# Shaping an antibody interface against TnpV

We start with an antibody Fv that sits across a largely helical surface of its target, the transposon-encoded protein TnpV from Ruminococcus. Nobody has measured binding here: every structure and outcome we discuss is computed.

Target sequence: MLFKSKQTVDGAPVWEVDTDTQTVRHRNPKTGETERYVFHTDHIRYYLHHIEDMRPDLLQEIVDKGEIYKHLDELDTKVTDAVNRQTELLMQSSRDYQAAVMSGRIDQSGAIGNLLRMQAQRAVYDTMIYLWKDDE

Starting design: VH: EVQLVQSGAEVKKPGASVKVSCKASGYTFTKYDIHWVRQAPGQGLEWIGGIFPKYNATVYRRKFQGRVTMTADTSTSTVYMELSSLRSEDTAVYYCARNRGSKGFGVWGQGTLVTVSS VL: DVQVTQSPSSLSASVGDRVTITCRSSQSVDPLSPLSFLSWYLHKPGKAPQLLIYEISKRASGVPDRFSGSGSGTDFTLTISSLQPEDFATYYCMQSEYMEATFGQGTKVEIK

Structure prediction before any mutation:
């Protein structure tokens, strides 16, 4: 879905985001030149679909205020960092992972490491991506 | 009535560990995050970290990374904070506090004095 | 690393005075992000901290209307319009960014 700012230059929106392609476009108000920013992470893909479903009014406000790129870039960075930190914590406490590393079984340590990262991602997404689930 | 009730005061030697509990009641435990905040004598409030109990998802202040572990037991609605390799500067009152989203730390435990002395 | 500085570090005031405390941060609060916010707390020795203001300007339940918060970006203010005897305490601002929290160093409000 395409969300366009109310602000325009030469009849085109100053800011817009396409939630299906994770693409933000910015038209410079002074020059009319367009810049295009694509987010490649699953974090932003899932977030954009989720905020579109749960809070399209908030997403529209972020776009209207020209904050959409900054908002997504900060979220992408913070979620990536959180997933990495949580993965490290799970690896440090996993007896199976540590045993596979100590024994030099690279195929096993790689497989366990991937499972731990998926577990970390789920936990981080439920705290930082999947917002607005219920209001209690 | 929403309450957080903490375990009693502790006296520890340098190099030891301490585990403080925070038992929640009066609300749906898995829908809120719990944060730990301490105050050393003559000092201000210092955030240590937080946990979302449903998944044991944790965030620690970088200063405490590697020395702190937070866990949750959903069957008893209890959060634990363990601080290892204790030093005299870890002497403080430790608080747990409940948060949801941007609403702030609205409910606090009564505090737990941890004294680290040789 | 977010750094939060309060001003003043302490002040002396009388009952009925208007008190203003400022909070400055190295990182802007994004009012459109549910994971970026600023709050204010009251703390008395021997008691747990008490939430006064959340989301910059919203009073917590049961907090008297003499307490107000304002500000944006990196600069925030707590105002007590008419100081009461129970308001002599230490006040903290706290900035939360993506679940990581940072308290200011505190402002002690003392009886004059």
């Amino acid at each position: 879905m395409l969300f366009k700012s109310k602000q325009t230059v030469d009849g085109a929106p100053v800011w817009e985001v396409d939630t299906d392609t994770q693409t933000v476009r910015h038209r410079n108000p002074k020059t009319g030149e367009t810049e295009r920013y694509v987010f490649h992470t699953d974090h932003i893909r899932y977030y954009l679909h989720h905020i579109e479903d749960m809070r399209p009014d908030l997403l529209q406000e972020i776009v209207d205020k020209g904050e959409i790129y900054k908002h997504l870039d900060e979220l992408d960075t913070k979620v990536t960092d959180a997933v990495n930190r949580q993965t490290e914590l799970l690896m440090q406490s996993s007896r199976d992972y540590q045993a596979a590393v100590m024994s030099g079984r690279i195929d096993q340590s790689g497989a366990i490491g991937n499972l731990l990262r998926m577990q970390a991602q789920r936990a981080v997404y439920d705290t930082m991506i999947y917002l607005w689930k219920d209001d209690e | 009535e929403v309450q957080l009730v903490q375990s009693g005061a502790e006296v520890k030697k340098p190099g030891a560990s301490v585990k403080v509990s925070c038992k929640a009641s009066g609300y749906t435990f898995t829908k809120y995050d719990i944060h730990w905040v301490r105050q050393a004598p003559g000092q201000g409030l210092e955030w240590i970290g937080g946990i979302f109990p449903k998944y044991n998802a944790t965030v620690y202040r970088r200063k405490f990374q590697g020395r702190v572990t937070m866990t949750a037991d959903t069957s008893t609605s209890t959060v634990y904070m363990e601080l290892s390799s204790l030093r005299s500067e870890d002497t403080a009152v430790y608080y747990c506090a409940r948060n949801r989203g941007s609403k702030g730390f609205g409910v606090w435990g009564q505090g737990t004095l941890v004294t680290v002395s040789s | 690393d977010v750094q939060v500085t309060q001003s003043p570090s302490s002040l002396s005031a009388s009952v009925g005075d208007r008190v203003t405390i400022t909070c400055r941060s190295s990182q802007s609060v994004d009012p459109l992000s549910p994971l970026s916010f600023l709050s204010w707390y009251l703390h008395k020795p021997g008691k747990a901290p008490q939430l006064l203001i959340y989301e910059i300007s919203k009073r917590a339940s049961g907090v008297p209307d003499r307490f107000s918060g304002s500000g944006s970006g990196t600069d925030f203010t707590l105002t007590i319009s008419s100081l009461q005897p129970e308001d002599f305490a230490t006040y903290y601002c706290m900035q939360s960014e993506y679940m990581e929290a940072t308290f200011g160093q505190g402002t002690k409000v003392e009886i004059k």

Numbering runs sequentially along each chain. Antibody residues are labelled heavy or light, and all others belong to the target.

Heavy Tyr55 rests against Ala123 and hydrogen-bonds to Asp126, while heavy Phe52 meets Thr127. Light Leu32 lies by Ile62 and Lys65, light Pro34 and light Leu35 touch Leu131, and light Tyr98 spans Glu74, Leu75, Lys78 and Met128. We compare each variant with the best design so far, which we call the parent sequence.

## 1. Heavy A57V and heavy R100L

This pair is predicted to make a far better binder, and we carry both substitutions forward. Alanine only grazes Gln86 and Ala123, whereas the branched valine packs against both, plausibly filling a gap. Leucine gives up the arginine's hydrogen bond to the Asp134 backbone. The pose also shifts, bringing light Pro34 onto His71 and light Leu35 onto Leu75, so we cannot credit valine alone.

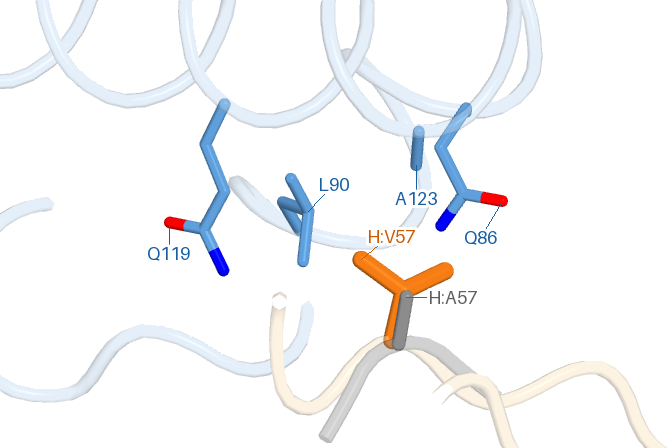
Heavy A57V beside Gln86 and Ala123, with the old binder overlaid on the new pose, the old side chain gray, the new orange and target residues blue. Throughout, dashed lines are the polar contacts of just the one model drawn; the discussion ignores those that don't recur across predictions.

## 2. Light L32F and light E97Y

Against the parent sequence, this variant's predicted binding is far worse. The leucine lies against Glu61 and Lys65, and the glutamate forms a salt bridge with Lys78. Added bulk and a lost charge could both hurt, but no reliable pose emerges to tell us.

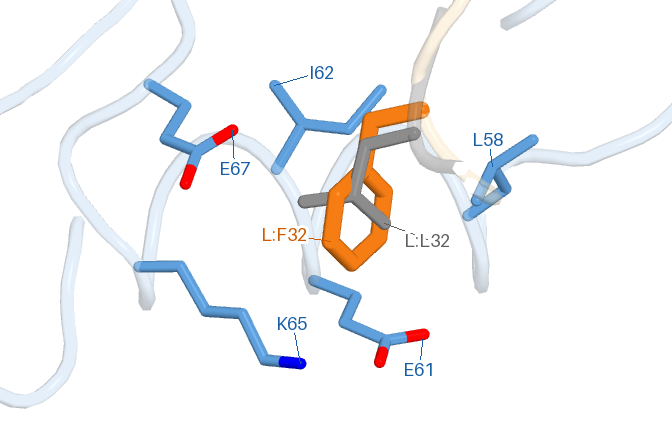
Light L32F with the target's Glu61, Ile62 and Lys65.

## 3. Heavy K31A, light L35Y and light K58P

Together, these produce much looser modelled binding. In the parent sequence, heavy Lys31 pairs with Glu136, light Leu35 nestles among Glu74, Leu75 and Lys78, and light Lys58 has no lasting contact. Tyrosine might crowd its site, or proline distort its loop, though the variant cannot be placed with confidence.

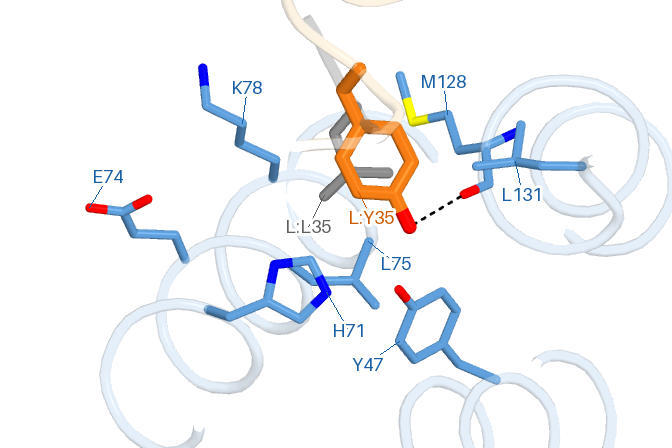
Light L35Y among the target's Glu74, Leu75 and Lys78.

## 4. Heavy D33Q, heavy L100R and heavy S102R

In the prediction, these appear to boost binding greatly, and all three join the parent sequence. None of the outgoing residues holds the target steadily. Now heavy Gln33 hydrogen-bonds to Thr127, heavy Arg102 leans on Leu131, and heavy Arg100 forms a salt bridge with Asp135, despite lying against the positive Lys133. Any of these additions could contribute.

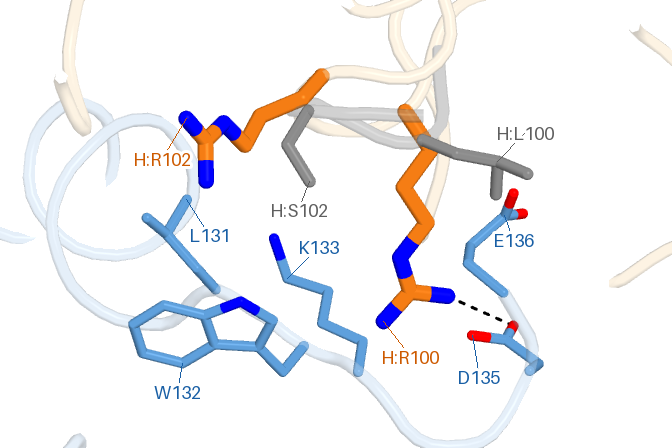
Heavy L100R and heavy S102R with the target's Leu131, Lys133 and Asp135.

## 5. Heavy Y55N, heavy T58N and heavy R100K

In the modelled complex, this variant binds less favorably than the parent sequence. Heavy Tyr55 covers Arg122, Ala123 and Asp126. In a shifted pose, its smaller replacement bonds to Thr127 and the Ala123 backbone but covers less of the helix, a plausible cost. Lysine loses the Asp135 salt bridge, while heavy position 58 keeps its backbone bond to Gln86.

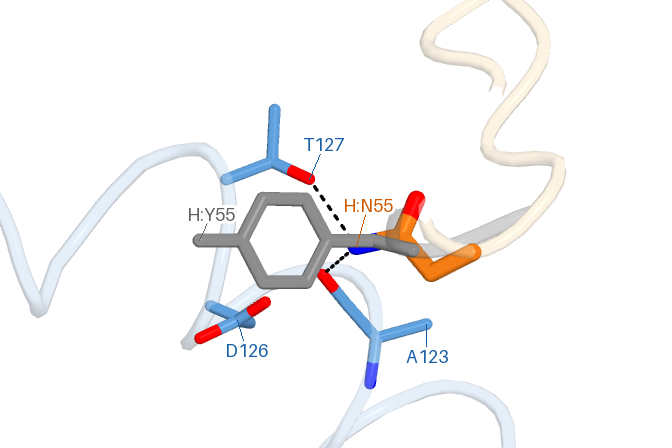
Heavy Y55N near Ala123, Asp126 and Thr127, with the old binder overlaid on the new pose.

## 6. Heavy F52H, heavy V57S and light P34S

Here we expect a far worse binder. The phenylalanine contacts Asp126; the valine, Gln86, Leu90 and Ala123; and the proline, Tyr47, His71 and Leu75. Each replacement is more polar, which may weaken that packing, although we have no dependable pose to inspect.

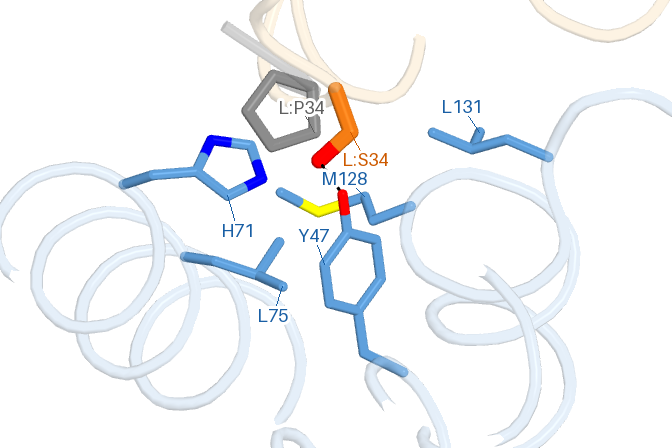
Light P34S with the target's Tyr47, His71 and Leu75.

## 7. Heavy Y55R and heavy R100W

Set beside the parent sequence, this variant is judged far worse in computed binding. It removes the ring that covers Arg122, Ala123 and Asp126, along with the charge that pairs with Asp135. An arginine near Asp126 might sound attractive, but the pose is too uncertain to show what either newcomer does.

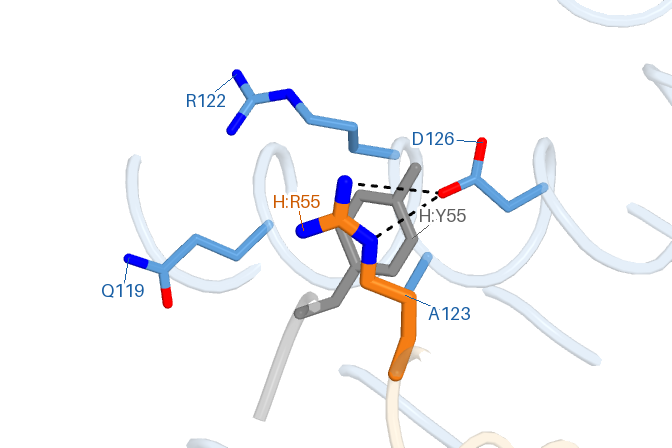
Heavy Y55R beside the target's Arg122, Ala123 and Asp126.

## 8. Heavy F52P, heavy T58D and heavy R100L

These substitutions give much looser predicted binding. Proline loses the phenylalanine's contact with Asp126, and leucine loses the Asp135 salt bridge, though aspartate preserves the backbone bond to Gln86. Heavy Tyr55 also loses its hydrogen bonds to Gln119 and Asp126, suggesting that the surrounding loop, CDR-H2, is disturbed.

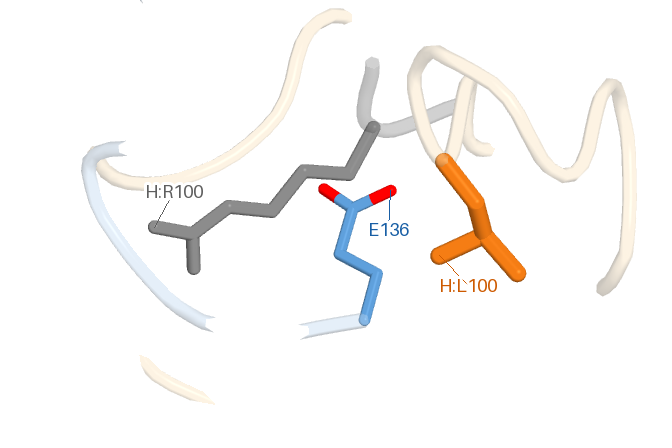
Heavy R100L and the target's Glu136, with the old binder overlaid on the new pose.

## 9. Heavy R100G and light L35N

By the calculation, this pair appears to improve binding, and it becomes the parent sequence. Asparagine gives up leucine's packing against Glu74, Leu75 and Lys78, but stays on Met128 and hydrogen-bonds to its backbone. Glycine makes no lasting contact, and heavy Arg102 moves from Leu131 to Trp132. Notice that the Asp135 salt bridge is gone, so it seems dispensable in this setting.

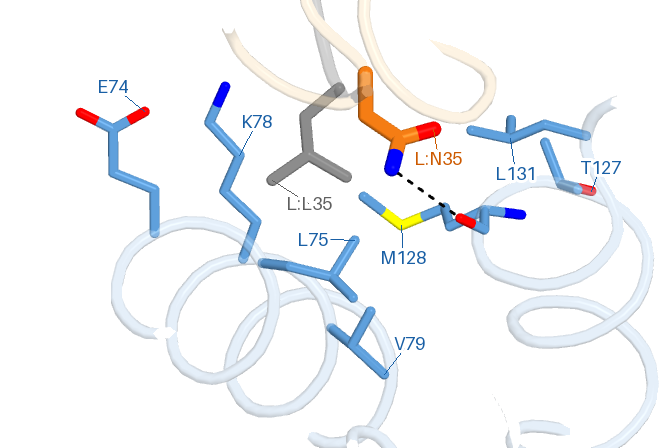
Light L35N with the target's Leu75, Lys78 and Met128.

## 10. Heavy Y27F and heavy T28I

As modelled, this variant binds about as favorably as the parent sequence, which we keep. The tyrosine only brushes Glu136, while the threonine hydrogen-bonds to it. Neither replacement holds a contact, and heavy Tyr32 stops packing there too. Perhaps the target's terminal residue contributes little, or a new bond from heavy Arg102 to the Leu131 backbone compensates.

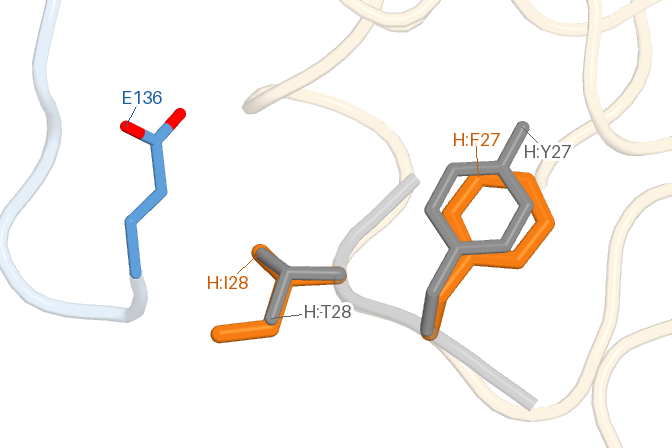
Heavy Y27F and heavy T28I with the target's Glu136.

## 11. Heavy N56S, heavy V59I and light Y98T

The prediction is a far worse binder. Light Tyr98 now reaches Ala82, Gln86, Val124, Thr127 and Met128, and hydrogen-bonds to Gln86. Threonine retains only Met128, so lost reach is a likely cause. However, serine also drops the asparagine's backbone bond to Gln119. Isoleucine packs against Arg85, where valine merely skims Gln86 and Leu89.

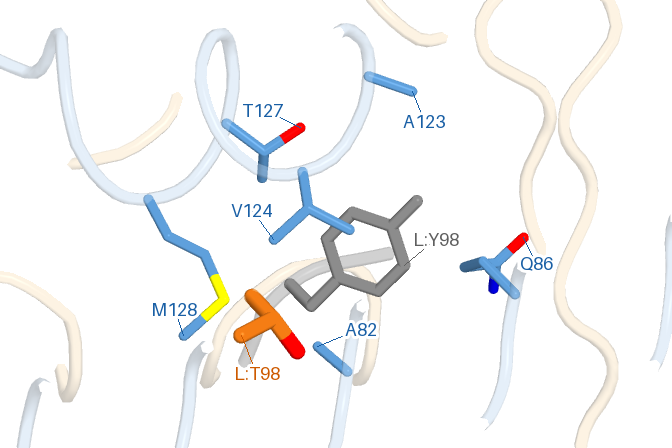
Light Y98T among the target's Ala82, Gln86, Val124 and Met128.

## 12. Heavy R102F, light P34S and light E97W

Compared with the parent sequence, predicted binding comes out worse. Phenylalanine keeps the arginine's contact with Trp132. Serine trades proline's seat on His71, Glu74 and Leu75 for a bond to Tyr47 and contact with Trp132. Tryptophan touches Lys78, Ala82 and Met128 but cannot replace glutamate's salt bridge to Lys78. The new contacts apparently do not repay the losses.

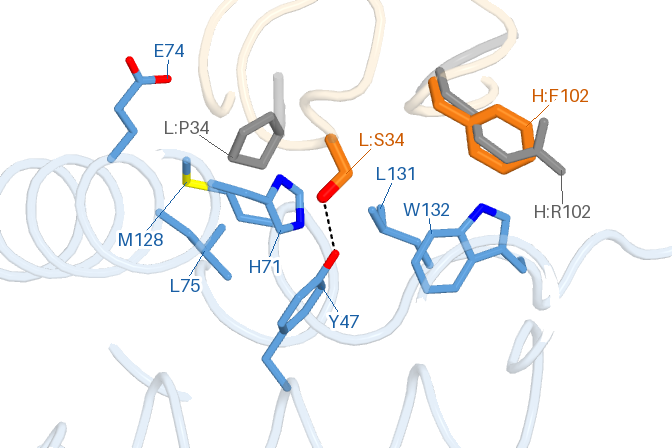
Light P34S and heavy R102F with the target's Tyr47, His71, Leu75 and Trp132.

## 13. Heavy F52K and heavy V57P

This combination produces much weaker computed binding. Lysine turns phenylalanine's packing against Asp126 into a salt bridge, but comes close to the like-charged Lys133. Proline keeps Ala123 while losing valine's contacts with Gln86 and Leu90. The pose shifts, and heavy Gln33 lets go of Thr127. A new charge pair seems unable to offset so much disruption.

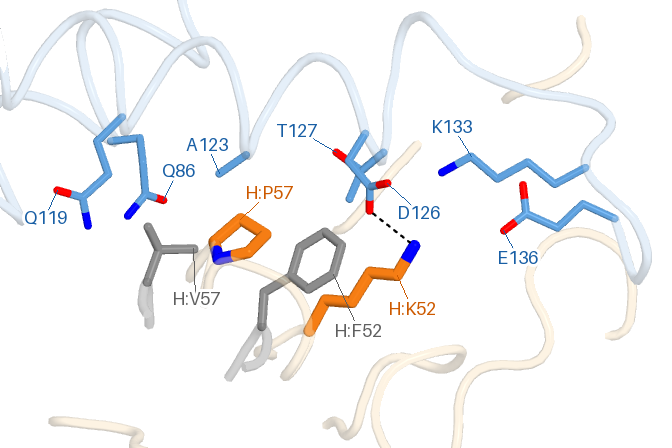
Heavy F52K and heavy V57P with the target's Gln86, Ala123, Asp126 and Lys133.

## 14. Light S36Q and light Y98V

In the prediction, this pair appears to compromise binding severely. Serine and glutamine both just graze Lys78. Valine, like threonine before it, shrinks the tyrosine's broad contact to Met128 alone. The same loss with a polar and a nonpolar replacement suggests that the site needs the ring's size.

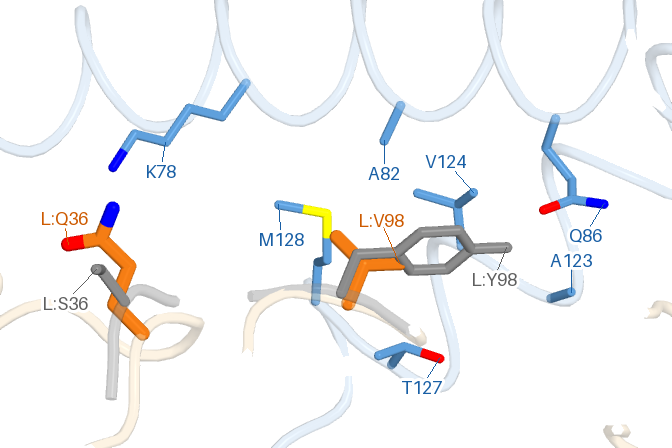
Light S36Q and light Y98V with the target's Lys78, Gln86 and Met128.

## 15. Heavy Y27A, heavy F52N and heavy Y55N

In the computed complex, this variant binds far less favorably. Alanine loses only a faint contact with Glu136. Both asparagines hydrogen-bond to Thr127, but the aromatic packing against Arg122 and Asp126 disappears, the pose shifts, and heavy Gln33 loses its own bond to Thr127. Small polar groups seem poor substitutes for these rings.

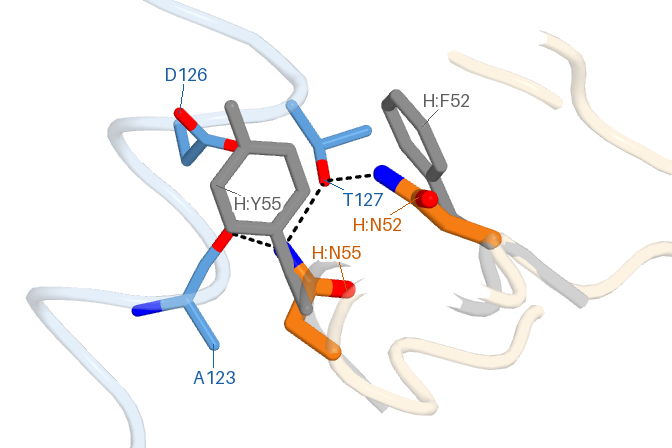
Heavy F52N and heavy Y55N near Ala123, Asp126 and Thr127, with the old binder overlaid on the new pose.

## 16. Light P34G and light M99G

This variant is expected to be a far worse binder. Light Gly34 only brushes Leu131, abandoning proline's contacts with His71, Glu74, Leu75 and Lys78. The methionine scarcely reaches Gln86, and its replacement makes no steady contact. Lost proline packing is a plausible cause, though either glycine could also loosen its loop.

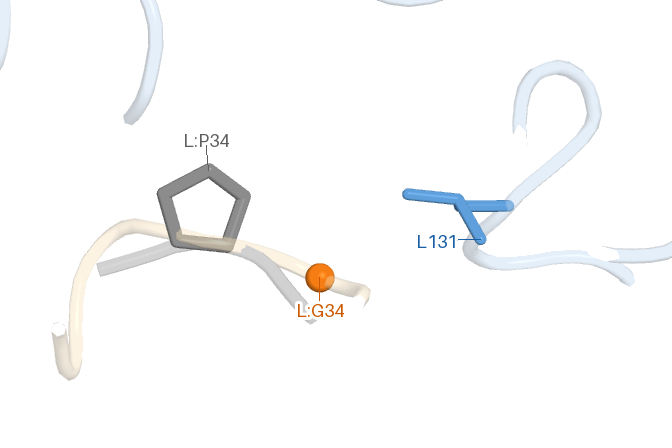
Light P34G and the target's Leu131, with the old binder overlaid on the new pose.

## What this target wants

The best design is variant 9, predicted to bind far better than the start, with a confidently modelled interface. It carries heavy D33Q, A57V, R100G and S102R, together with light L35N.

Final design: VH: EVQLVQSGAEVKKPGASVKVSCKASGYTFTKYQIHWVRQAPGQGLEWIGGIFPKYNVTVYRRKFQGRVTMTADTSTSTVYMELSSLRSEDTAVYYCARNGGRKGFGVWGQGTLVTVSS VL: DVQVTQSPSSLSASVGDRVTITCRSSQSVDPLSPNSFLSWYLHKPGKAPQLLIYEISKRASGVPDRFSGSGSGTDFTLTISSLQPEDFATYYCMQSEYMEATFGQGTKVEIK

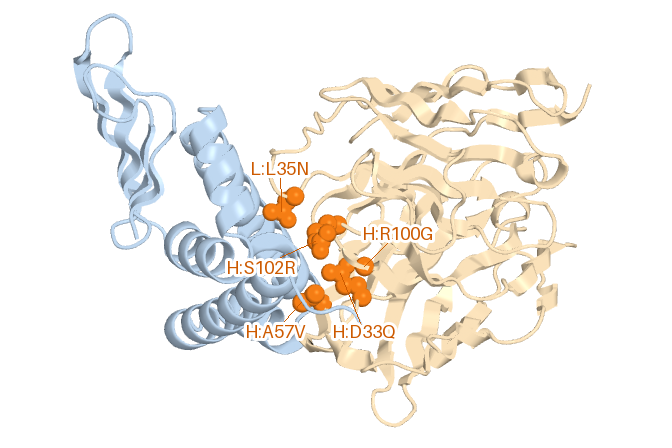
The final complex, with the target pale blue, the binder pale orange and side chains that differ from the start as orange spheres.

Because substitutions always come in groups here, each positional preference is an inference. The predictions favor large aromatics against the target's helices: light Tyr98 reaching from Gln86 to Met128, and heavy Phe52 and heavy Tyr55 around Asp126. They favor compact nonpolar residues alongside, with heavy Val57 against Leu90 and Ala123, and light Pro34 against His71 and Leu75.

Around that core, the favored design pairs heavy Gln33 with Thr127, light Asn35 with the Met128 backbone and light Glu97 with Lys78, while heavy Arg102 rests on Trp132. Heavy position 100 can do without a side chain, and contacts with Glu136 look negotiable.

The predictions argue against shrinking the core aromatics, putting proline at heavy 52 or 57, replacing light Pro34, or adding bulky rings at light 32, 35 or 97. They favor new hydrogen bonds where the core packing stays in place.